User: How can a nanobody grip a helical surface where small hydrophobic patches lie among charged side chains? The target is a HEPN AbiU2-like domain-containing protein from Rhizobium.

Target: MDRKAIDLTLVRKALAKHNDLKELVDAIRKYEAASSVLAELSDVIVALDAIAEIQTNAMARSKFSGSLMVDAVVTYCRATHSKGAARGHIGATKRYTTAQMEKHRRIVDLRDKVFAHQGFPSEEHGLRWLDERAVVKLVGGDGILSFNRTRANYLAAAVEDLRELVAIAAATAKSLSEERGMSVHEVHLKHADDPRVMEAIRASPFDPYDFFGPGQDADEFWDIAHGKRGEILRNSDR

Starting nanobody: EVQLVESGGGLVQAGGSLRLSCVASGINLGNKAMAWYRQPPGNERDWVATIFGGKPNYADSVKGRFTVSRDNAKNTLYLQMNSLEPEDTATYYCWDLRNLIWGQGTLVTVSS

Predicted complex (target, then binder):
Amino acid sequence: MDRKAIDLTLVRKALAKHNDLKELVDAIRKYEAASSVLAELSDVIVALDAIAEIQTNAMARSKFSGSLMVDAVVTYCRATHSKGAARGHIGATKRYTTAQMEKHRRIVDLRDKVFAHQGFPSEEHGLRWLDERAVVKLVGGDGILSFNRTRANYLAAAVEDLRELVAIAAATAKSLSEERGMSVHEVHLKHADDPRVMEAIRASPFDPYDFFGPGQDADEFWDIAHGKRGEILRNSDR
Amino acid sequence: EVQLVESGGGLVQAGGSLRLSCVASGINLGNKAMAWYRQPPGNERDWVATIFGGKPNYADSVKGRFTVSRDNAKNTLYLQMNSLEPEDTATYYCWDLRNLIWGQGTLVTVSS
């Protein structure tokens, strides 16, 4: 059974030096950008699912909700508010209403003022993420010094806003990924007979077993339904 | 193979009710993130509702009228739509947020 796969990322890199092939190189790069943003939004969805799963378990909620929430907020902001030059901005928030953009800006503010830099207590939006106290207790003439802290483990309003926003942003990113995937196909057809394109393709095989390692992930790559609807194959090596 | 199949659409008078179903195969829905979208004629898809675990969120335009639920024994997500308005006319899609899969859609037409 003959099965072949072509690494278009390698094809793009091999052709980057050819200015007259820029249309093809850019088509592949734009597809990569939309798909990468979609993958990050999928990671946010995973984190939000995990938060939902642990809400009925007080111990797990206490241990993990804070970390999961930071991950969801930071990753969401990277996907939707990114200034990253390598990937480029895709406009994942372009379908937000004015009200949804307000929710988005509060999430970005939460990332900037609370999660990414300090973790210091903040009362600006009614948030109490972290509170710390040095305390001495006096017992029988002795002073016992201790450091005492509390941390919010779950910010219900922020999680509710993220659940709404991520669904919209992910749908936008998926639509763009599909649209740009069709563009790669169309632009490739324009250049199909170019010897430089043919050679880049021949030199750029994709081996899923080399990429994912041996196991179920590499076998799943060849599933004929896999990726058919723009699904992102993720490394599931846990 | 993961598939989502919507059903329950049809023609209904304004003020009426419908219940849409989204039957999943190839996965267990469980508490995994799901959403409902709708595409009005000649327009792009609009977000209707999302559900993470047992916690639904709704678009303002449907809040109080629509309810998302699921039946894990039937591997089915539901959208109960009450007090339907002509503006609710659309093709309704089920969306699996984890697998990034759309269903085929079911048409709802609300006549005035």
């Amino acid at each position: 059974m003959d099965r072949k796969a072509i690494d278009l990322t390698l094809v793009r890199k091999a052709l980057a030096k050819h200015n007259d092939l820029k249309e093809l190189v850019d088509a592949i790069r734009k597809y990569e950008a939309a798909s990468s943003v979609l993958a990050e939004l999928s990671d946010v969805i995973v984190a939000l699912d995990a938060i939902a799963e642990i809400q009925t378990n007080a111990m797990a909620r206490s241990k993990f909700s804070g970390s999961l929430m930071v991950d969801a907020v930071v990753t969401y902001c990277r996907a939707t508010h990114s200034k990253g030059a390598a990937r480029g901005h895709i406009g994942a928030t372009k379908r937000y209403t004015t009200a949804q953009m307000e929710k988005h800006r509060r999430i970005v503010d939460l990332r900037d003022k609370v999660f990414a830099h300090q973790g210091f207590p903040s009362e600006e939006h009614g948030l109490r993420w972290l509170d710390e106290r040095a305390v001495v207790k006096l017992v029988g003439g002795d002073g016992i010094l201790s450091f005492n802290r509390t941390r919010a483990n779950y910010l219900a309003a922020a999680v509710e806003d993220l659940r709404e926003l991520v669904a919209i942003a992910a749908a936008t990113a998926k639509s763009l990924s599909e649209e740009r995937g069709m563009s790669v196909h169309e632009v490739h057809l324009k250049h199909a007979d170019d010897p430089r394109v043919m050679e880049a393709i021949r030199a750029s095989p994709f081996d899923p077993y080399d990429f994912f390692g041996p196991g179920q992930d590499a076998d799943e790559f060849w599933d004929i339904a896999h990726g058919k609807r723009g699904e992102i194959l993720r490394n599931s090596d846990r | 193979e993961v598939q989502l199949v919507e059903s329950g659409g049809g023609l209904v008078q304004a003020g009426g009710s419908l219940r849409l179903s989204c039957v999943a195969s190839g996965i267990n829905l469980g508490n995994k993130a799901m959403a409902w979208y709708r595409q009005p004629p000649g327009n792009e898809r609009d977000w209707v509702a999302t559900i993470f675990g047992g916690k639904p969120n709704y678009a303002d335009s449907v809040k109080g009228r629509f309810t998302v639920s699921r039946d894990n024994a039937k591997n089915t997500l539901y959208l109960q739509m009450n007090s339907l308005e002509p503006e609710d006319t659309a093709t309704y899609y089920c969306w699996d947020l984890r697998n990034l899969i759309w269903g085929q859609g079911t048409l709802v037409t609300v006549s005035s």

Advisor: It has to cover the nonpolar patches without burying charges that lack partners. All structures and effects here are computed, with no binding measured. Numbering runs sequentially along each chain, not by an antibody scheme. Changes are always in the nanobody, and the residues they contact are the target's.

User: What do T50N and N57Q do in CDR2? Thr50 grazes target Arg163 and Ala167, while Asn57 hydrogen-bonds to the Glu160 backbone.

Advisor: They are predicted to strengthen binding, so this variant becomes the reference, the best design so far. Gln57 keeps the bond, and Asn50 adds one to the Arg163 backbone. The amide probably reaches further than threonine's hydroxyl, though neither change is tested alone.

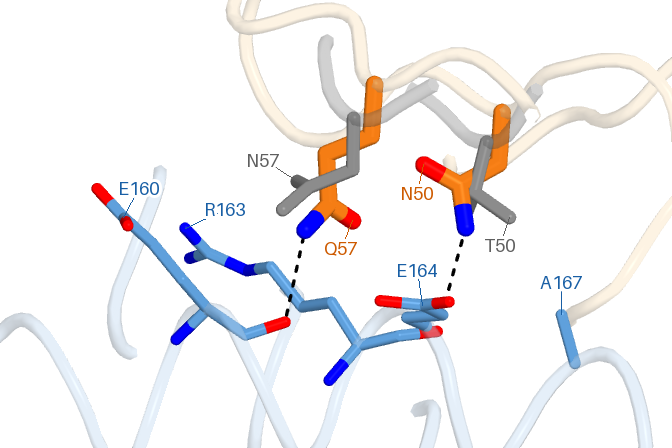
T50N and N57Q near Glu160 and Arg163, with old side chains gray, new ones orange and target residues blue. The close-ups each come from a single predicted structure, whose polar contacts are dashed; a bond that most other predictions lack is treated as absent in the text.

User: What about R98A, N99L and I101H in CDR3? Arg98 lies against target Ile45 and Val46 and forms a salt bridge with Asp49; the others have no steady partner.

Advisor: This variant ranks lower. Ala98 makes only a backbone hydrogen bond to Ser42, Leu99 finds no lasting contact, and His101 bonds to Lys228. Losing arginine's charge pairing and packing plausibly outweighs those gains.

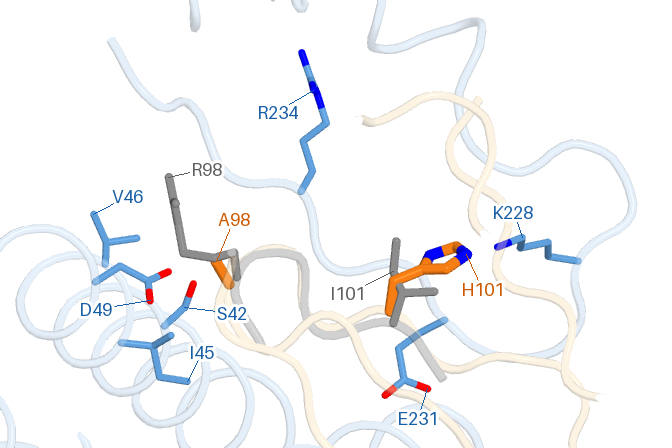
R98A and I101H with Ser42, Ile45, Asp49 and Lys228.

User: And N31Q, W95R and N99D? Asn31 in CDR1 brushes target Asp49, Trp95 in CDR3 covers Ala170 and Ala171, and Asn99 is free.

Advisor: The variant scores far below the reference, with no reliable binding position. Putting a charge over two alanines could be costly, but the three changes cannot be separated.

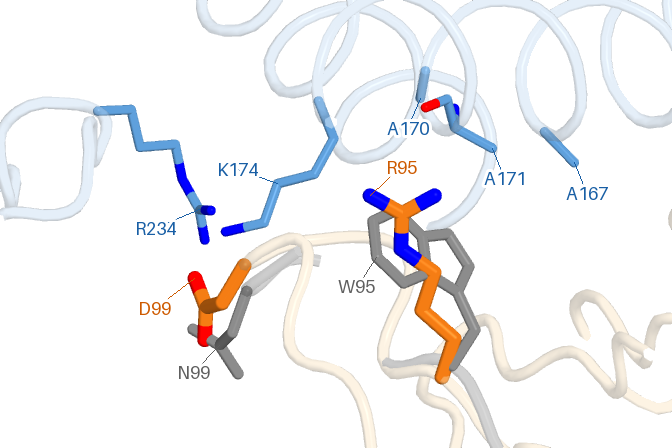
W95R and N99D near Ala170 and Ala171, laid onto the earlier design's pose.

User: How do N31Y and L97Y fare? Asn31 only skims target Asp49, while Leu97 in CDR3 rests on Ile45 and Ala167.

Advisor: They are predicted to weaken binding greatly. The model cannot place the nanobody with confidence, so no contacts show which tyrosine matters.

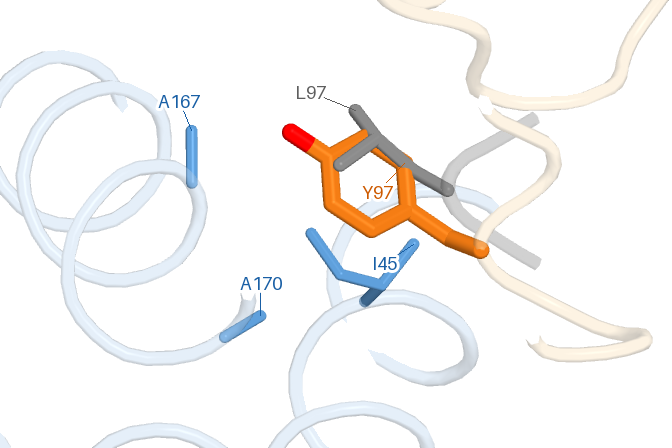
L97Y with Ile45, Ala167 and Ala170.

User: Suppose those same residues change through N31K and L97D, with N99Y at the free position?

Advisor: That ranks much lower, again without a dependable pose. Aspartate is a poor chemical match for the nonpolar patch. However, all three variants lacking a pose also replace Asn31, which might support its loop's shape.

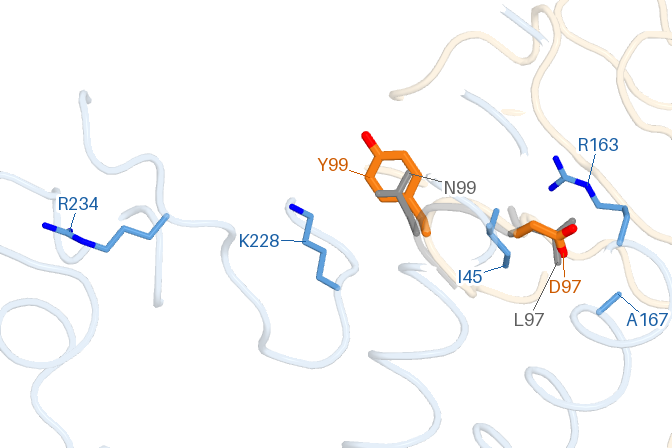
L97D and N99Y with Ile45, Arg163 and Ala167.

User: What of L97F and I101F? Leu97 touches target Ile45 and Ala167, and Ile101 has no regular contact.

Advisor: The variant scores level with the reference, which stays. Phe97 covers the same residues and Phe101 just reaches Lys174. The ring seems to fit while adding little.

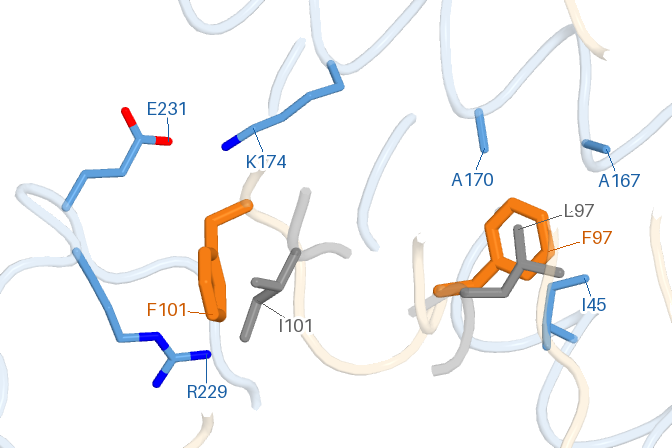
L97F and I101F with Ile45, Ala167 and Lys174.

User: And I101F paired with F52W? Phe52 in CDR2 sits against target Leu48, Asp49 and Arg163.

Advisor: It ranks about the same and is not kept. Trp52 adds Ile45 and Val166 and hydrogen-bonds to Asp49, while Phe101 has no steady partner. Nanobody Ala33 loses its backbone bond to Asp49, so gains and losses may cancel.

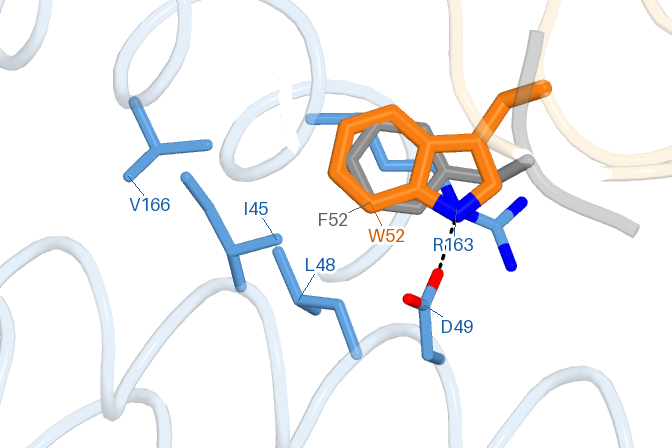
F52W among Ile45, Leu48, Asp49, Arg163 and Val166.

User: What does A33T do in CDR1? Ala33 holds target Asp49 through that backbone bond alone.

Advisor: It scores above the reference and replaces it. Thr33 keeps the backbone bond, adds hydrogen bonds to Asp49 and Arg163, and leans on Ile45. Threonine appears to suit this mixed spot, offering a hydroxyl to the charges and a methyl to the hydrophobic neighbour.

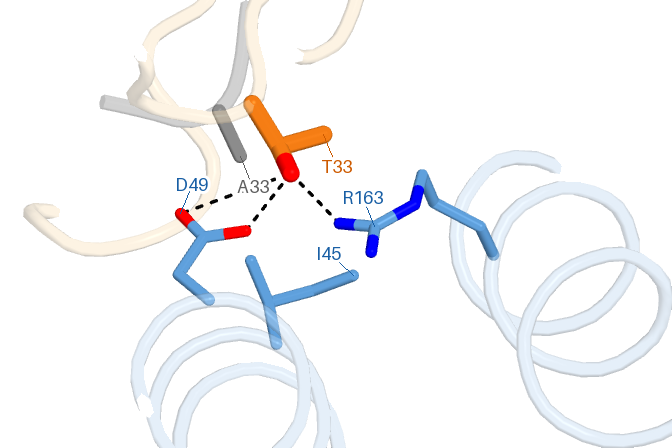
A33T with Ile45, Asp49 and Arg163.

User: How about T33I, R98G and L100V? Thr33 has those bonds, Arg98 pairs with target Asp49, and Leu100 in CDR3 covers Leu38 and Ser42.

Advisor: Predicted binding weakens sharply. Ile33 touches Ile45 and Arg163 without hydrogen bonds, Gly98 retains only a backbone bond to Ser42, and Val100 hardly reaches its partners. Stripping Asp49 of its polar partners is a likely contributor.

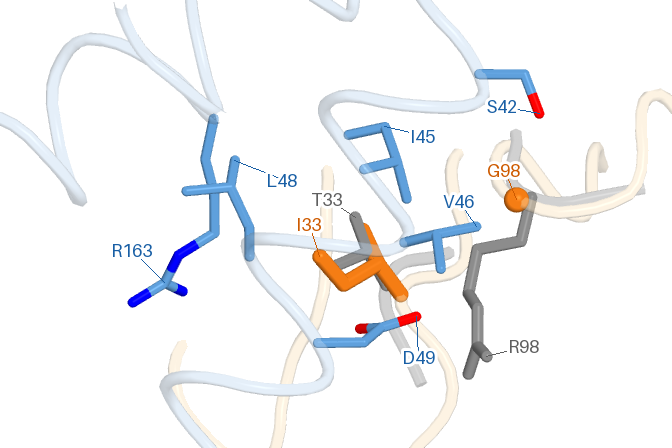
T33I and R98G with Ser42, Ile45, Asp49 and Arg163.

User: What if T33D alone replaces the threonine between target Ile45, Asp49 and Arg163?

Advisor: It ranks far lower, and no trustworthy pose emerges. Although aspartate could pair with Arg163, it presumably repels Asp49 and offers Ile45 little nonpolar surface.

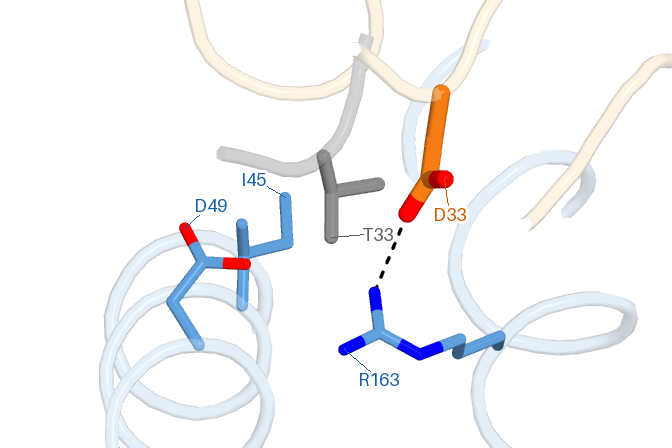
T33D beside Ile45, Asp49 and Arg163.

User: And T33A, N50T and L100F? Thr33 bonds to target Asp49 and Arg163, Asn50 to the Arg163 backbone, and Leu100 touches Leu38 and Ser42.

Advisor: This scores well below the reference. Phe100 keeps leucine's contacts and adds Lys174, but the two reversions remove the side-chain hydrogen bonds at 33 and 50. That loss probably dominates, leaving phenylalanine's own effect unknown.

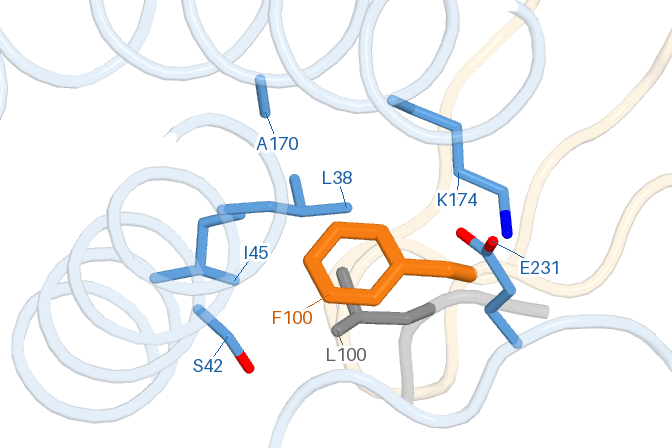
L100F with Leu38, Ser42 and Lys174.

User: What does L97Y do by itself? Leu97 rests on target Ile45 and Ala167, and its backbone now bonds to Ser42.

Advisor: Predicted binding is essentially unchanged, and the reference stays. Tyr97 keeps those contacts and adds Val166, while nanobody Trp95 loses Ala170 and Ala171. Tyrosine evidently fits here, which points to N31Y in the earlier pair, although the background differs.

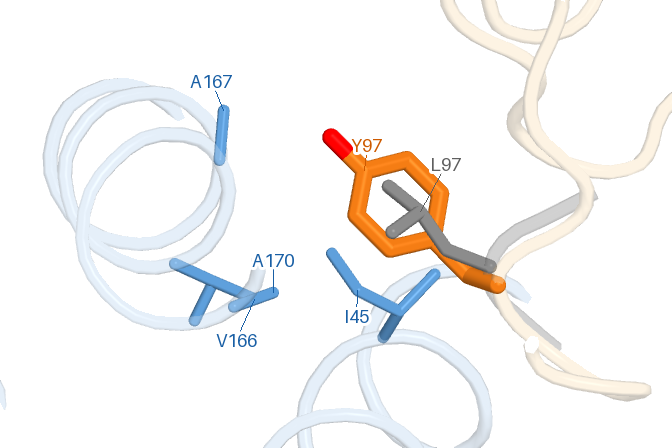
L97Y with Ile45, Val166 and Ala167.

User: What about K55Y with L97F? Lys55 in CDR2 forms a salt bridge with target Glu160, and Leu97 has the contacts just described.

Advisor: The variant ranks alongside the reference without displacing it. Phe97 matches leucine's contacts, and Tyr55 has no stable partner. The salt bridge seems dispensable, perhaps because water competes for both charges.

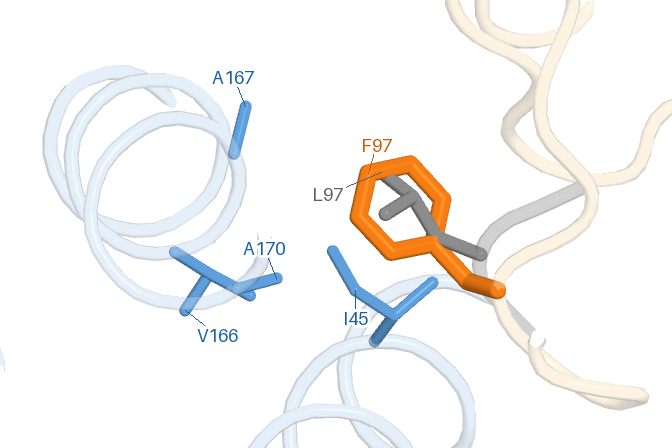
L97F with Ile45, Val166 and Ala167.

User: And K32N, T33K and F52Q? Lys32 in CDR1 grazes target Asp49, Thr33 bonds to Asp49 and Arg163, and Phe52 now lies on Ala52 and Arg163.

Advisor: They are predicted to weaken binding severely, leaving no credible pose. Lysine may be too long at 33 and repel Arg163, and glutamine gives up aromatic packing, but no single cause is isolated.

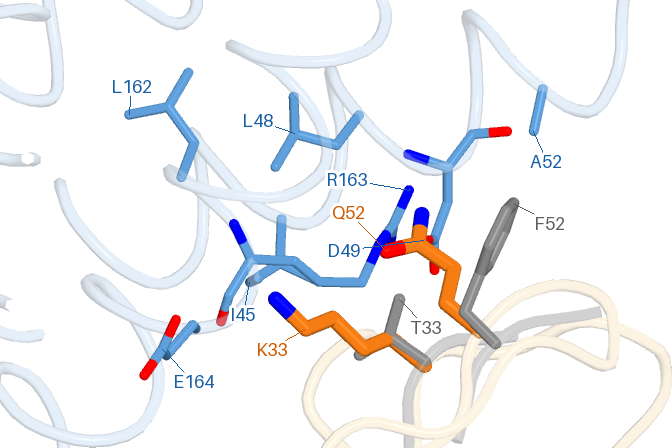
T33K and F52Q near Ile45, Asp49 and Arg163, laid onto the earlier design's pose.

User: What happens with F52W, L97F and I101F together? Phe52 touches target Ala52 and Arg163, Leu97 covers Ile45 and Ala167, and Ile101 brushes Arg229.

Advisor: This variant ranks higher and becomes the reference. Trp52 lies against Glu160 and Arg163, Phe97 extends to Val166, and Phe101 settles on Arg229. Broader rings may cover more surface, including the arginines' flat ends. Pairs of these changes make no difference before Thr33 is present, so the benefit may depend on context, and none earns individual credit.

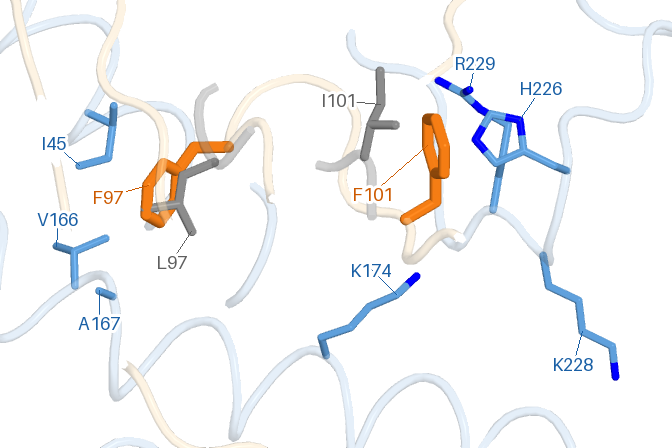
L97F and I101F with Ile45, Val166, Ala167 and Arg229.

User: Which design is best overall?

Advisor: That one, carrying A33T, T50N, F52W, N57Q, L97F and I101F. It ranks far above the start, with a confidently predicted interface.

Final nanobody: EVQLVESGGGLVQAGGSLRLSCVASGINLGNKTMAWYRQPPGNERDWVANIWGGKPQYADSVKGRFTVSRDNAKNTLYLQMNSLEPEDTATYYCWDFRNLFWGQGTLVTVSS

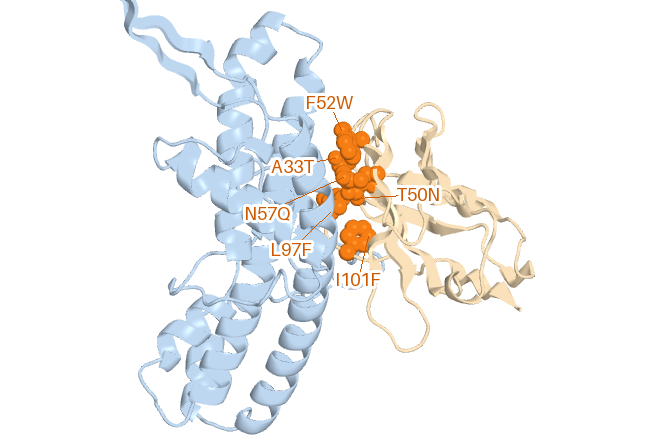
The final complex, with the target pale blue, the nanobody pale orange and changed side chains as orange spheres.

User: So what does this target want from a binder?

Advisor: The predictions favor small, neutral hydrogen-bonding side chains around target Asp49 and Arg163. Nanobody Thr33 has the clearest support, with Asn50 and Gln57 bonding to the helix backbone and Arg98 pairing with Asp49.

They also favor leucine or an aromatic at nanobody 97 over target Ile45 and Ala167, leucine at 100 over Leu38, and rings at 52 and 101 against Arg163 and Arg229. The unchanged framework contributes too: nanobody Tyr37 and Trp47 cover the helix around Ala167, while Glu44 and Asp46 pair with target Arg95.

The clearest thing to avoid is aspartate at nanobody 33. On evidence from combined changes only, the predictions also disfavor larger side chains there, charges at 95 or 97, shortening Arg98 and replacing Asn31.